The target, a phosphoribosyltransferase domain-containing protein from Enterococcus: MLNNRALFEYSDGFQEWIEFFKFKGDYQRRFAFSTELKEALSAYPHYTICPLPLSEERFGDRGFNQVSACLDAAGVTYFPLLKRKRHDTPQAGKKREERLQLQQPFEMAPDGKKMRASKVLLVDDVYTTGRTLFHAADCLLENGFTTVKSLTFAR

The starting minibinder, 64 residues long: MLTRKEYFRIYIALEEMVENNPKLSPERKDELRSYLYDLFFRLYFDGDGSVKLDVDEIVEMIQQ

Co-folded model of the target and the binder:
């Protein structure tokens, strides 16, 4: 029905997990819901699984992509089809459109340029707004993919 | 007749209107955000041909 599905409600338990995993870098928590993740993914046969990329800044701070780590822990094959564009201009000096995230933050990664699949499932950790997912879907659809849906860990 | 860029700008403006409206409960904000995302995704990426954009109607929904 909806183009976005969430595995969990944003509960106290999930909030604690995301705090330790995402913000404290507790990599061992990547296994916490492997079974639930695999079960949810079974609803998307023939979809290429694509985690949303972190920015270089966040990857430098955290050292890992939280979505990819969970997919790895669950034994799920995934493809990093997208990467974030570099960001050279300070936020304060940009047009209103740039401050509101109206500009496309993604581009095709090298593996995405070689991909022969047409259906993509974007995976991210928390759905707060649709802006990032909209941009990712737009990038994929502009580059030859035909169907894009999304799955988040919580909403 | 709107371009993808124009649809996206309208989507962002409406979503900000939801976020910045102090009269809306958190539950209503979440409902409206989901509605806007699904609507604009259908209008732009998975076009149905039967779905039309009525910004005035949506603004009324947000302000109630």

The site centered on a helical stretch of the target, where hydrophobic L133, F134, A137 and L141 lay among charged R131, D138 and E142. Around it were the target's L100 and L102, a strand carrying V148, K149 and S150, and N3 and N4 near the start of the chain. All structures and binding outcomes here were computed predictions, and none was measured.

Each round made replacements in the baseline, the best design up to that point. The first baseline was the starting design, which could not be placed confidently on the target.

## Round 1: F41W

F41W enlarged an aromatic residue in the binder's second helix, whose contacts were undefined. With it installed, the binder was predicted to be roughly equivalent to the baseline. Its placement remained uncertain, and the replacement was set aside.

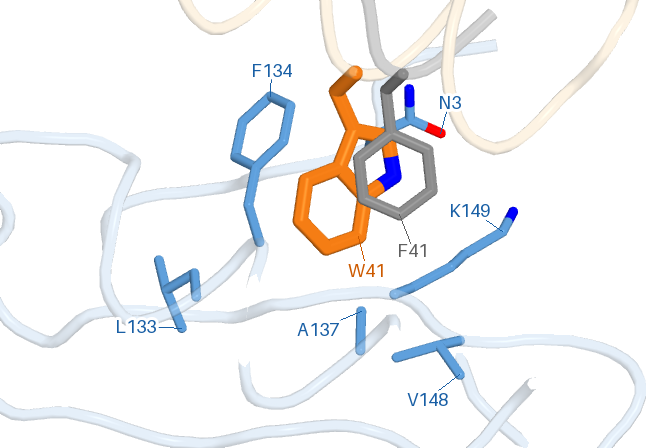
F41W, with the old side chain in gray, the new one in orange, and target residues including L133, F134 and V148 in blue. Here and below, any dashes link polar atoms that lie close in one sampled model; the text counts only contacts that most of the models share.

## Round 2: F45I

One turn along, F45I exchanged another ring with no assignable partners for a branched aliphatic side chain. In terms of predicted binding, this left the binder about on par with the baseline. There was still no reliable complex to interpret, and F45 stayed.

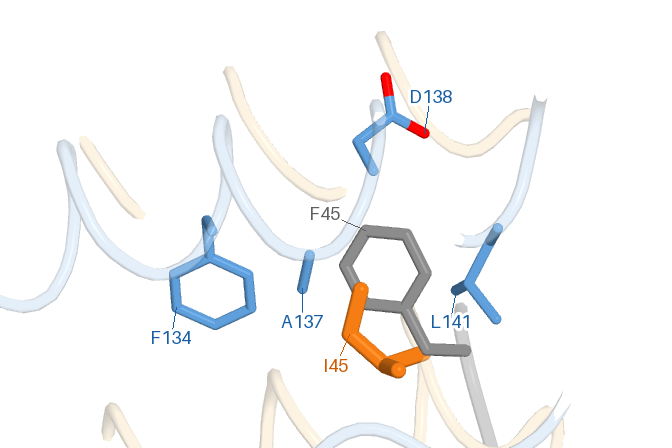
F45I beside target F134, A137, D138 and L141.

## Round 3: E16K

E16K reversed a charge in the binder's first helix, where contacts were likewise unknown. With it, the computed affinity fell. Neither design docked convincingly, so the structures offered no explanation, and E16 was retained.

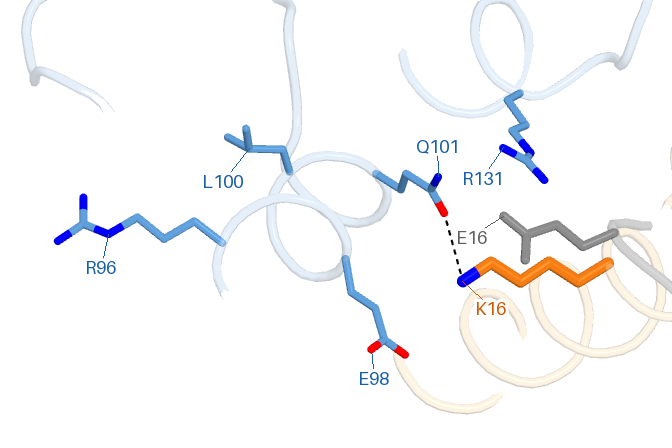
E16K near target R96, L100 and R131.

## Round 4: I12V and F45I

I12V trimmed a carbon from a first-helix side chain, together with F45I in the second helix. Neither old residue had defined contacts. Set against the baseline, the variant was predicted to bind far more tightly, and both replacements were carried forward.

The binder now docked confidently, with V12 against target L102 and R131, and I45 against target A137 and L141. Since F45I alone had made little difference, I12V appeared to matter, either by itself or in combination. The smaller side chains may have let both helices settle onto the target.

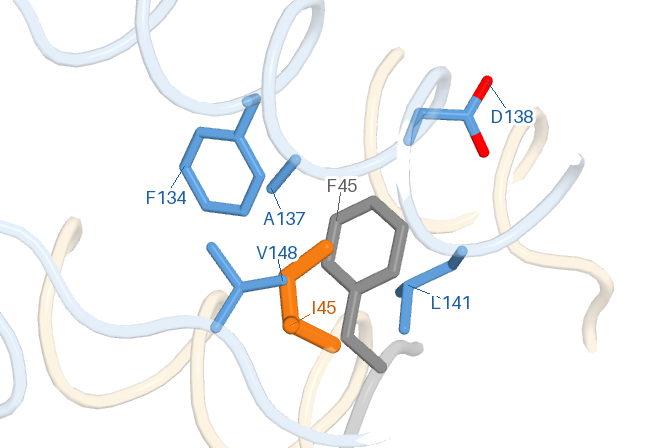
F45I among target F134, A137, L141 and V148.

## Round 5: E16K

E16K was tried on the new baseline, where E16 formed salt bridges with target R99 and R131 and lay against L100. The modeled complex suggested much looser binding, and the replacement was dropped. The binder lost its defined placement, probably because lysine put a positive charge beside two arginines.

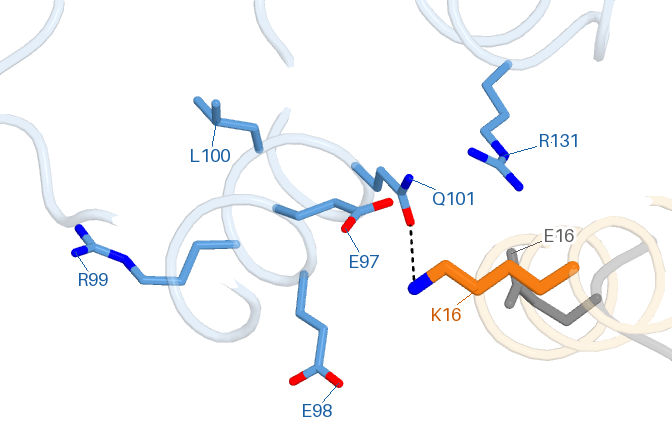
E16K with target R99, L100 and R131.

## Round 6: R9K and E15D

R9K and E15D both preserved charge in the first helix. R9 had only grazed target E97 and L102, while E15 rested on target T129 and paired with R131. With both installed, the binder was predicted to be inferior, so neither was kept.

K9 still brushed L102, and D15 held the salt bridge but lost T129. Aspartate's shorter reach may have contributed, although the two replacements were not separated.

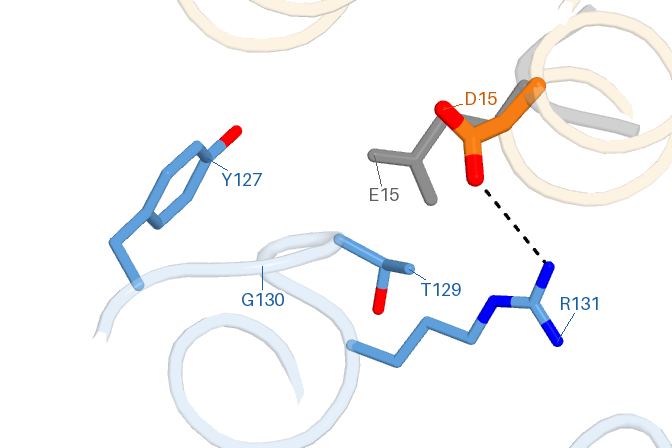
E15D near target T129, G130 and R131.

## Round 7: Y37F

Y37F removed a hydroxyl in the second helix. The tyrosine had contacted target N4, Y127, G130, L133 and F134, and hydrogen-bonded to S150. In predicted binding, the variant was superior, and it became the baseline.

F37 kept the packing except for Y127. The S150 hydrogen bond disappeared, as did one from binder Y11 to the target's G130 backbone. Burying a hydroxyl costs its interactions with water, and here the hydrogen bond may not have repaid that cost.

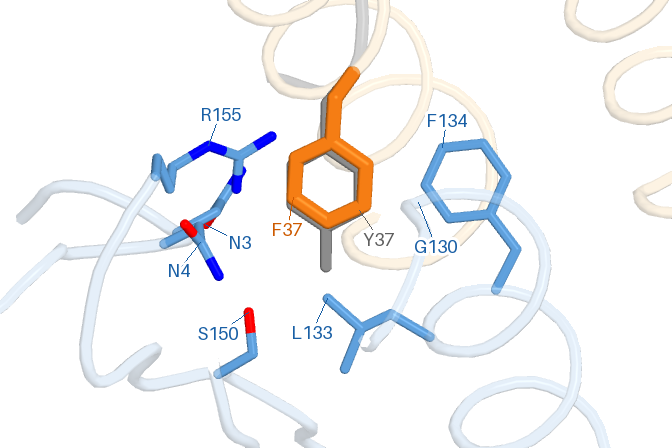
Y37F among target N4, G130, L133, F134 and S150.

## Round 8: F40W

F40W enlarged a second-helix ring that leaned on target F134. The expected affinity fell, and F40 stayed. W40 made no consistent target contact, suggesting that the indole did not fit where the phenyl ring had. Elsewhere, binder F41 lost target A137, while binder Y11 and F37 regained their contacts with target G130 and Y127, respectively.

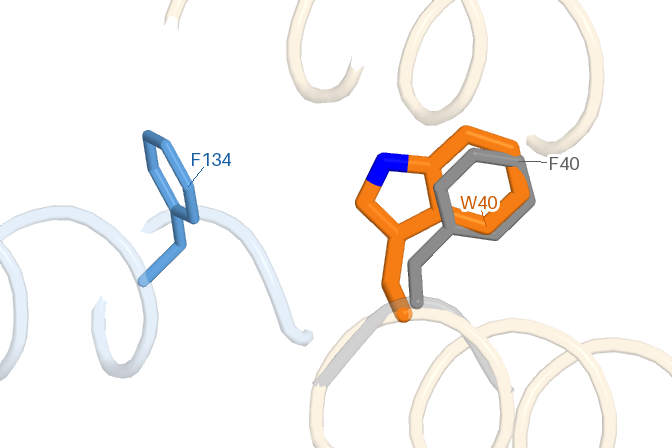
F40W beside target F134.

## Round 9: F8L

F8L replaced a first-helix ring that touched target L102, R131, F134 and H135. Compared with the baseline, the variant was predicted to bind far more weakly and was discarded.

L8 reached only L102 and F134, and binder E16 lost its contacts with target R99 and L100. Leucine's shape may have left the space near H135 unfilled and shifted the helix.

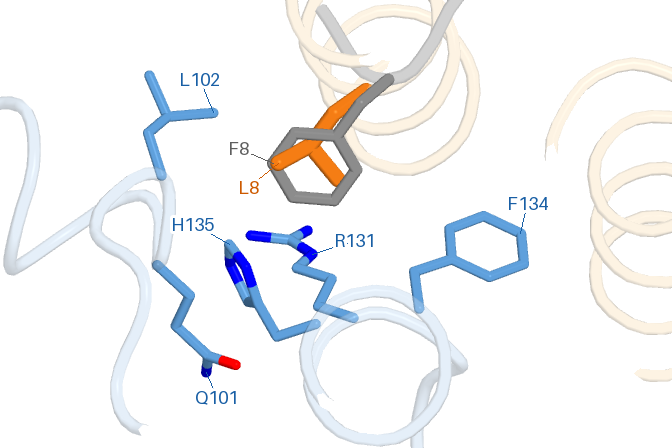
F8L among target L102, R131, F134 and H135.

## Round 10: Y44M

Y44M put a flexible, nonpolar side chain in the second helix, where tyrosine had rested on target F134. The modeled complex suggested tighter binding, and M44 joined the baseline.

M44 touched the same F134, while binder F41 lost target A137, so the contacts did not explain the gain. Methionine may simply have adapted better to the available space.

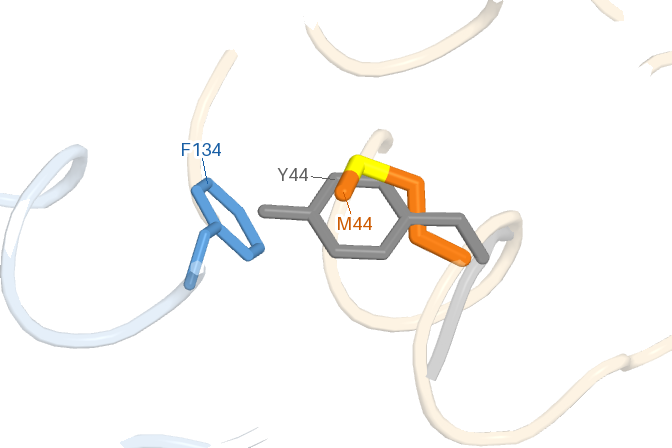
Y44M beside target F134.

## Round 11: V12I

V12I restored the original first-helix residue where valine sat against target L102 and R131. With it installed, the binder was predicted to be inferior, and V12 remained.

I12 had the same partners, but binder F8 and R9 both lost L102. The extra carbon seemed to hold its neighbors away from the target, supporting a contribution from valine in round 4.

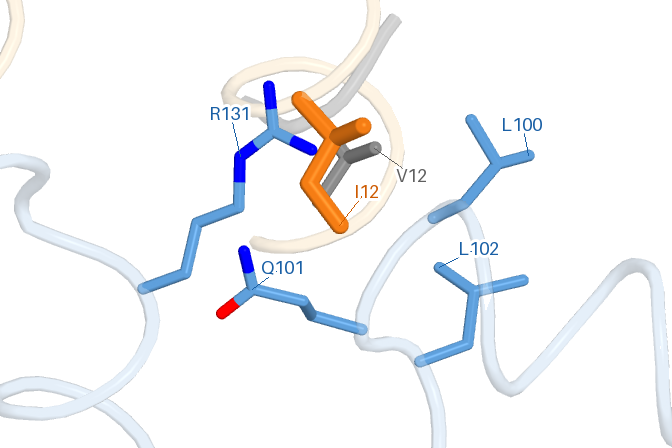
V12I near target L100, L102 and R131.

## Round 12: Y11V

Y11V shortened a first-helix residue that lay across target R131 and F134. In computed binding, this made the binder far inferior to the baseline, which was retained. No reliable docking remained. Valine probably could not span the same surface, and its lower helix propensity may have added to the cost.

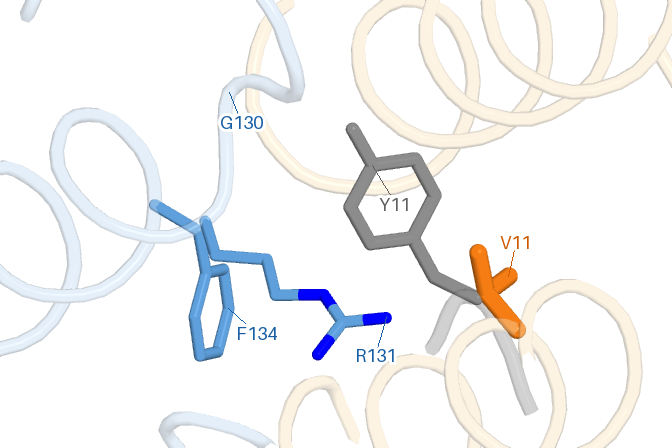
Y11V with target G130, R131 and F134.

## Round 13: D38I

D38I put a hydrophobic residue in place of a second-helix aspartate with no persistent target contact. The predicted affinity fell sharply, so D38 stayed. The variant could not be placed with confidence, which direct contacts did not explain. Aspartate might have mattered through solvation or longer-range electrostatics.

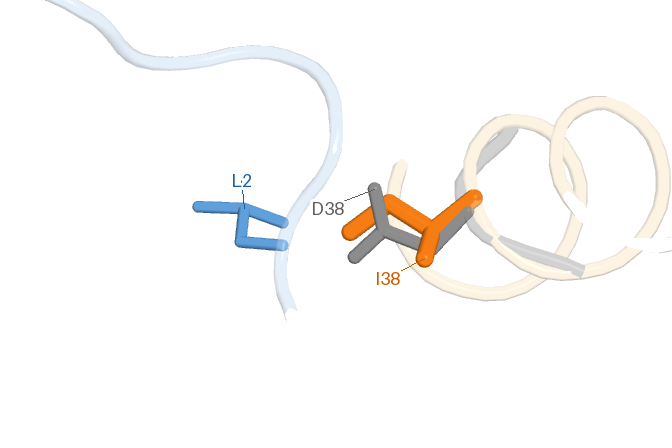
D38I overlaid on the baseline's pose, with target L2.

## Round 14: E15R and D38E

E15R reversed a first-helix charge paired with target R131, while D38E lengthened the second-helix acid that lacked a regular partner. Against the baseline, the variant was expected to bind much more weakly, and both were dropped.

Its position on the target became uncertain. Repulsion between binder R15 and target R131 was a plausible cause, but D38E could also have contributed.

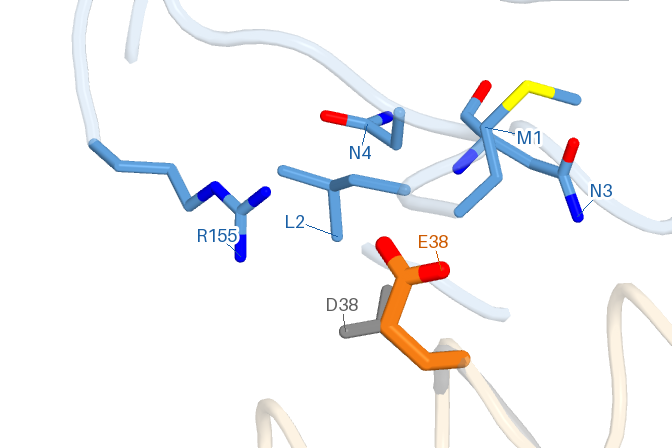
D38E overlaid on the baseline's pose, with target L2, N3, N4 and R155.

## Round 15: R4H and E16W

R4H and E16W altered opposite ends of the first helix. R4 had bridged to target D138 and E142 and touched L141, while E16 bridged to target R99 and R131 and touched L100. Modeling suggested greatly loosened binding, and neither was kept.

No dependable complex emerged. Losing charge pairing at both ends probably unseated the helix, though each replacement's share was unknown.

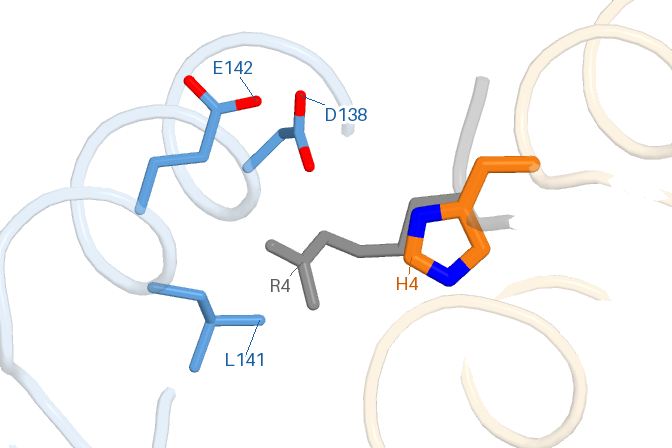
R4H beside target D138, L141 and E142.

## Round 16: F8I

F8I returned to the first-helix ring lying against target L102, R131, F134 and H135. With isoleucine installed, the binder was predicted to be about equivalent, and F8 stayed.

I8 kept F134 and H135. Binder E16 lost its bridge to target R99, but binder K5 and R9 gained bridges to target D138 and E97, respectively, and binder R4 packed against D138. An aromatic ring thus appeared dispensable. Reaching H135, along with those compensating contacts, may have distinguished isoleucine from leucine.

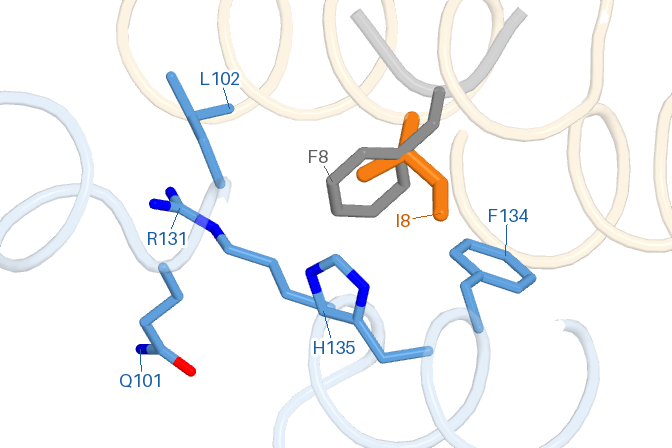
F8I among target L102, R131, F134 and H135.

## Round 17: I45F

I45F restored the second-helix phenylalanine where isoleucine contacted target F134, A137, L141 and V148. In terms of predicted binding, the variant was inferior, and I45 was retained. F45 exchanged V148 for target D138, suggesting that the larger ring was pushed toward the charged edge of this hydrophobic patch.

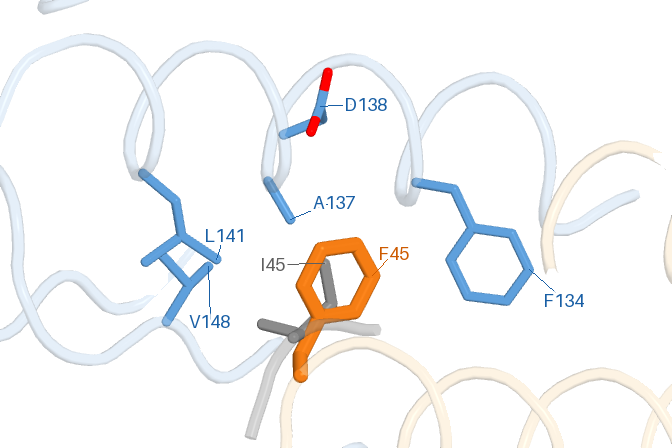
I45F with target A137, D138, L141 and V148.

## Round 18: F41W

F41W was tried again in the second helix, now with F41 touching target N3, F134 and K149. The computed affinity rose, and W41 entered the baseline.

Tryptophan kept those partners, added target L133, A137, V148 and S150, and hydrogen-bonded to the V148 backbone. The indole apparently filled the space between the target's helix and strand while supplying a donor that phenylalanine lacks. Its lack of effect in round 1 suggested that the benefit depended on an already seated binder.

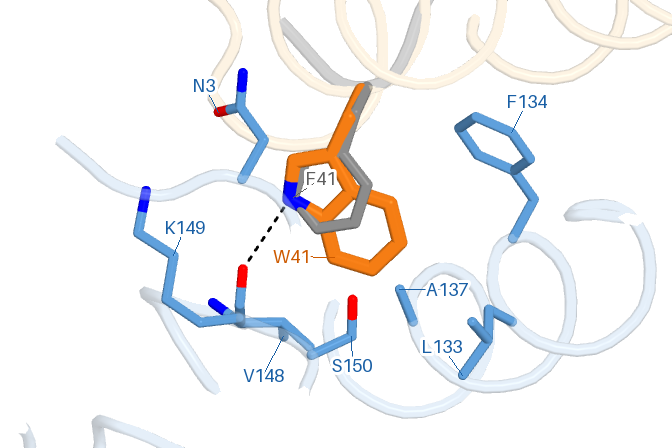
F41W among target L133, F134, A137, V148 and S150.

## Round 19: R33L

R33L removed a second-helix charge with no lasting target contact. Variant and baseline were predicted to bind about equally, so R33 stayed. Leucine found no steady partner either, consistent with a position contributing little to the interface.

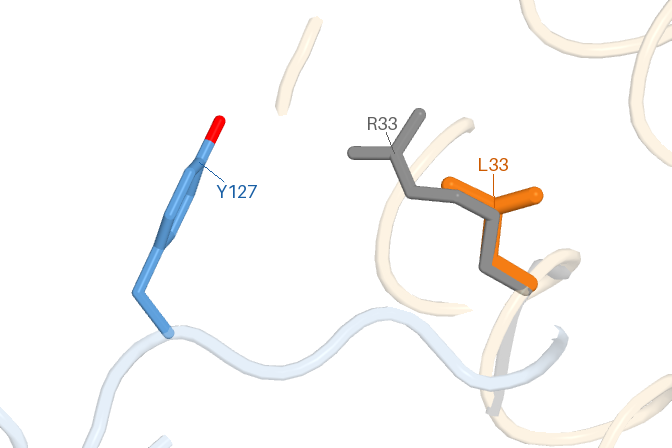
R33L with target Y127.

## What the predictions favored

The best design was the round 18 variant, which carried I12V, Y37F, F41W, Y44M and F45I. It had a confidently modeled interface and was predicted to bind far better than the start.

Its sequence: MLTRKEYFRIYVALEEMVENNPKLSPERKDELRSYLFDLFWRLMIDGDGSVKLDVDEIVEMIQQ

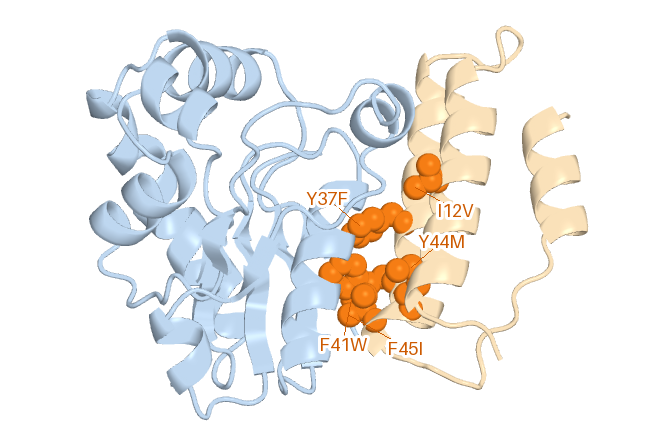
The final complex, with the target in pale blue, the binder in pale orange, and side chains differing from the start as orange spheres.

The predictions favored a hydrophobic face, built from both binder helices, around target F134. Binder F8, Y11, F37, F40, W41, M44 and I45 all touched that ring. The preferred shape depended on position: tryptophan at 41 to reach the target's strand, compact valine at 12 and isoleucine at 45, and phenylalanine at 37 and methionine at 44 over tyrosine. Position 8 accepted phenylalanine or isoleucine, and position 11 strongly preferred tyrosine to valine.

Around that core, they favored complementary charges, with binder R4 facing target D138 and E142, and binder E15 and E16 facing target R131. Binder S34 also hydrogen-bonded to target R155, and binder D46 paired with target K149, though neither was varied.

They argued against a positive charge facing target R131, leucine at binder position 8, and extra bulk at 12, 40 or 45. Binder D38 was also best left alone despite its lack of a steady contact, since both variants that replaced it were predicted to bind far more weakly.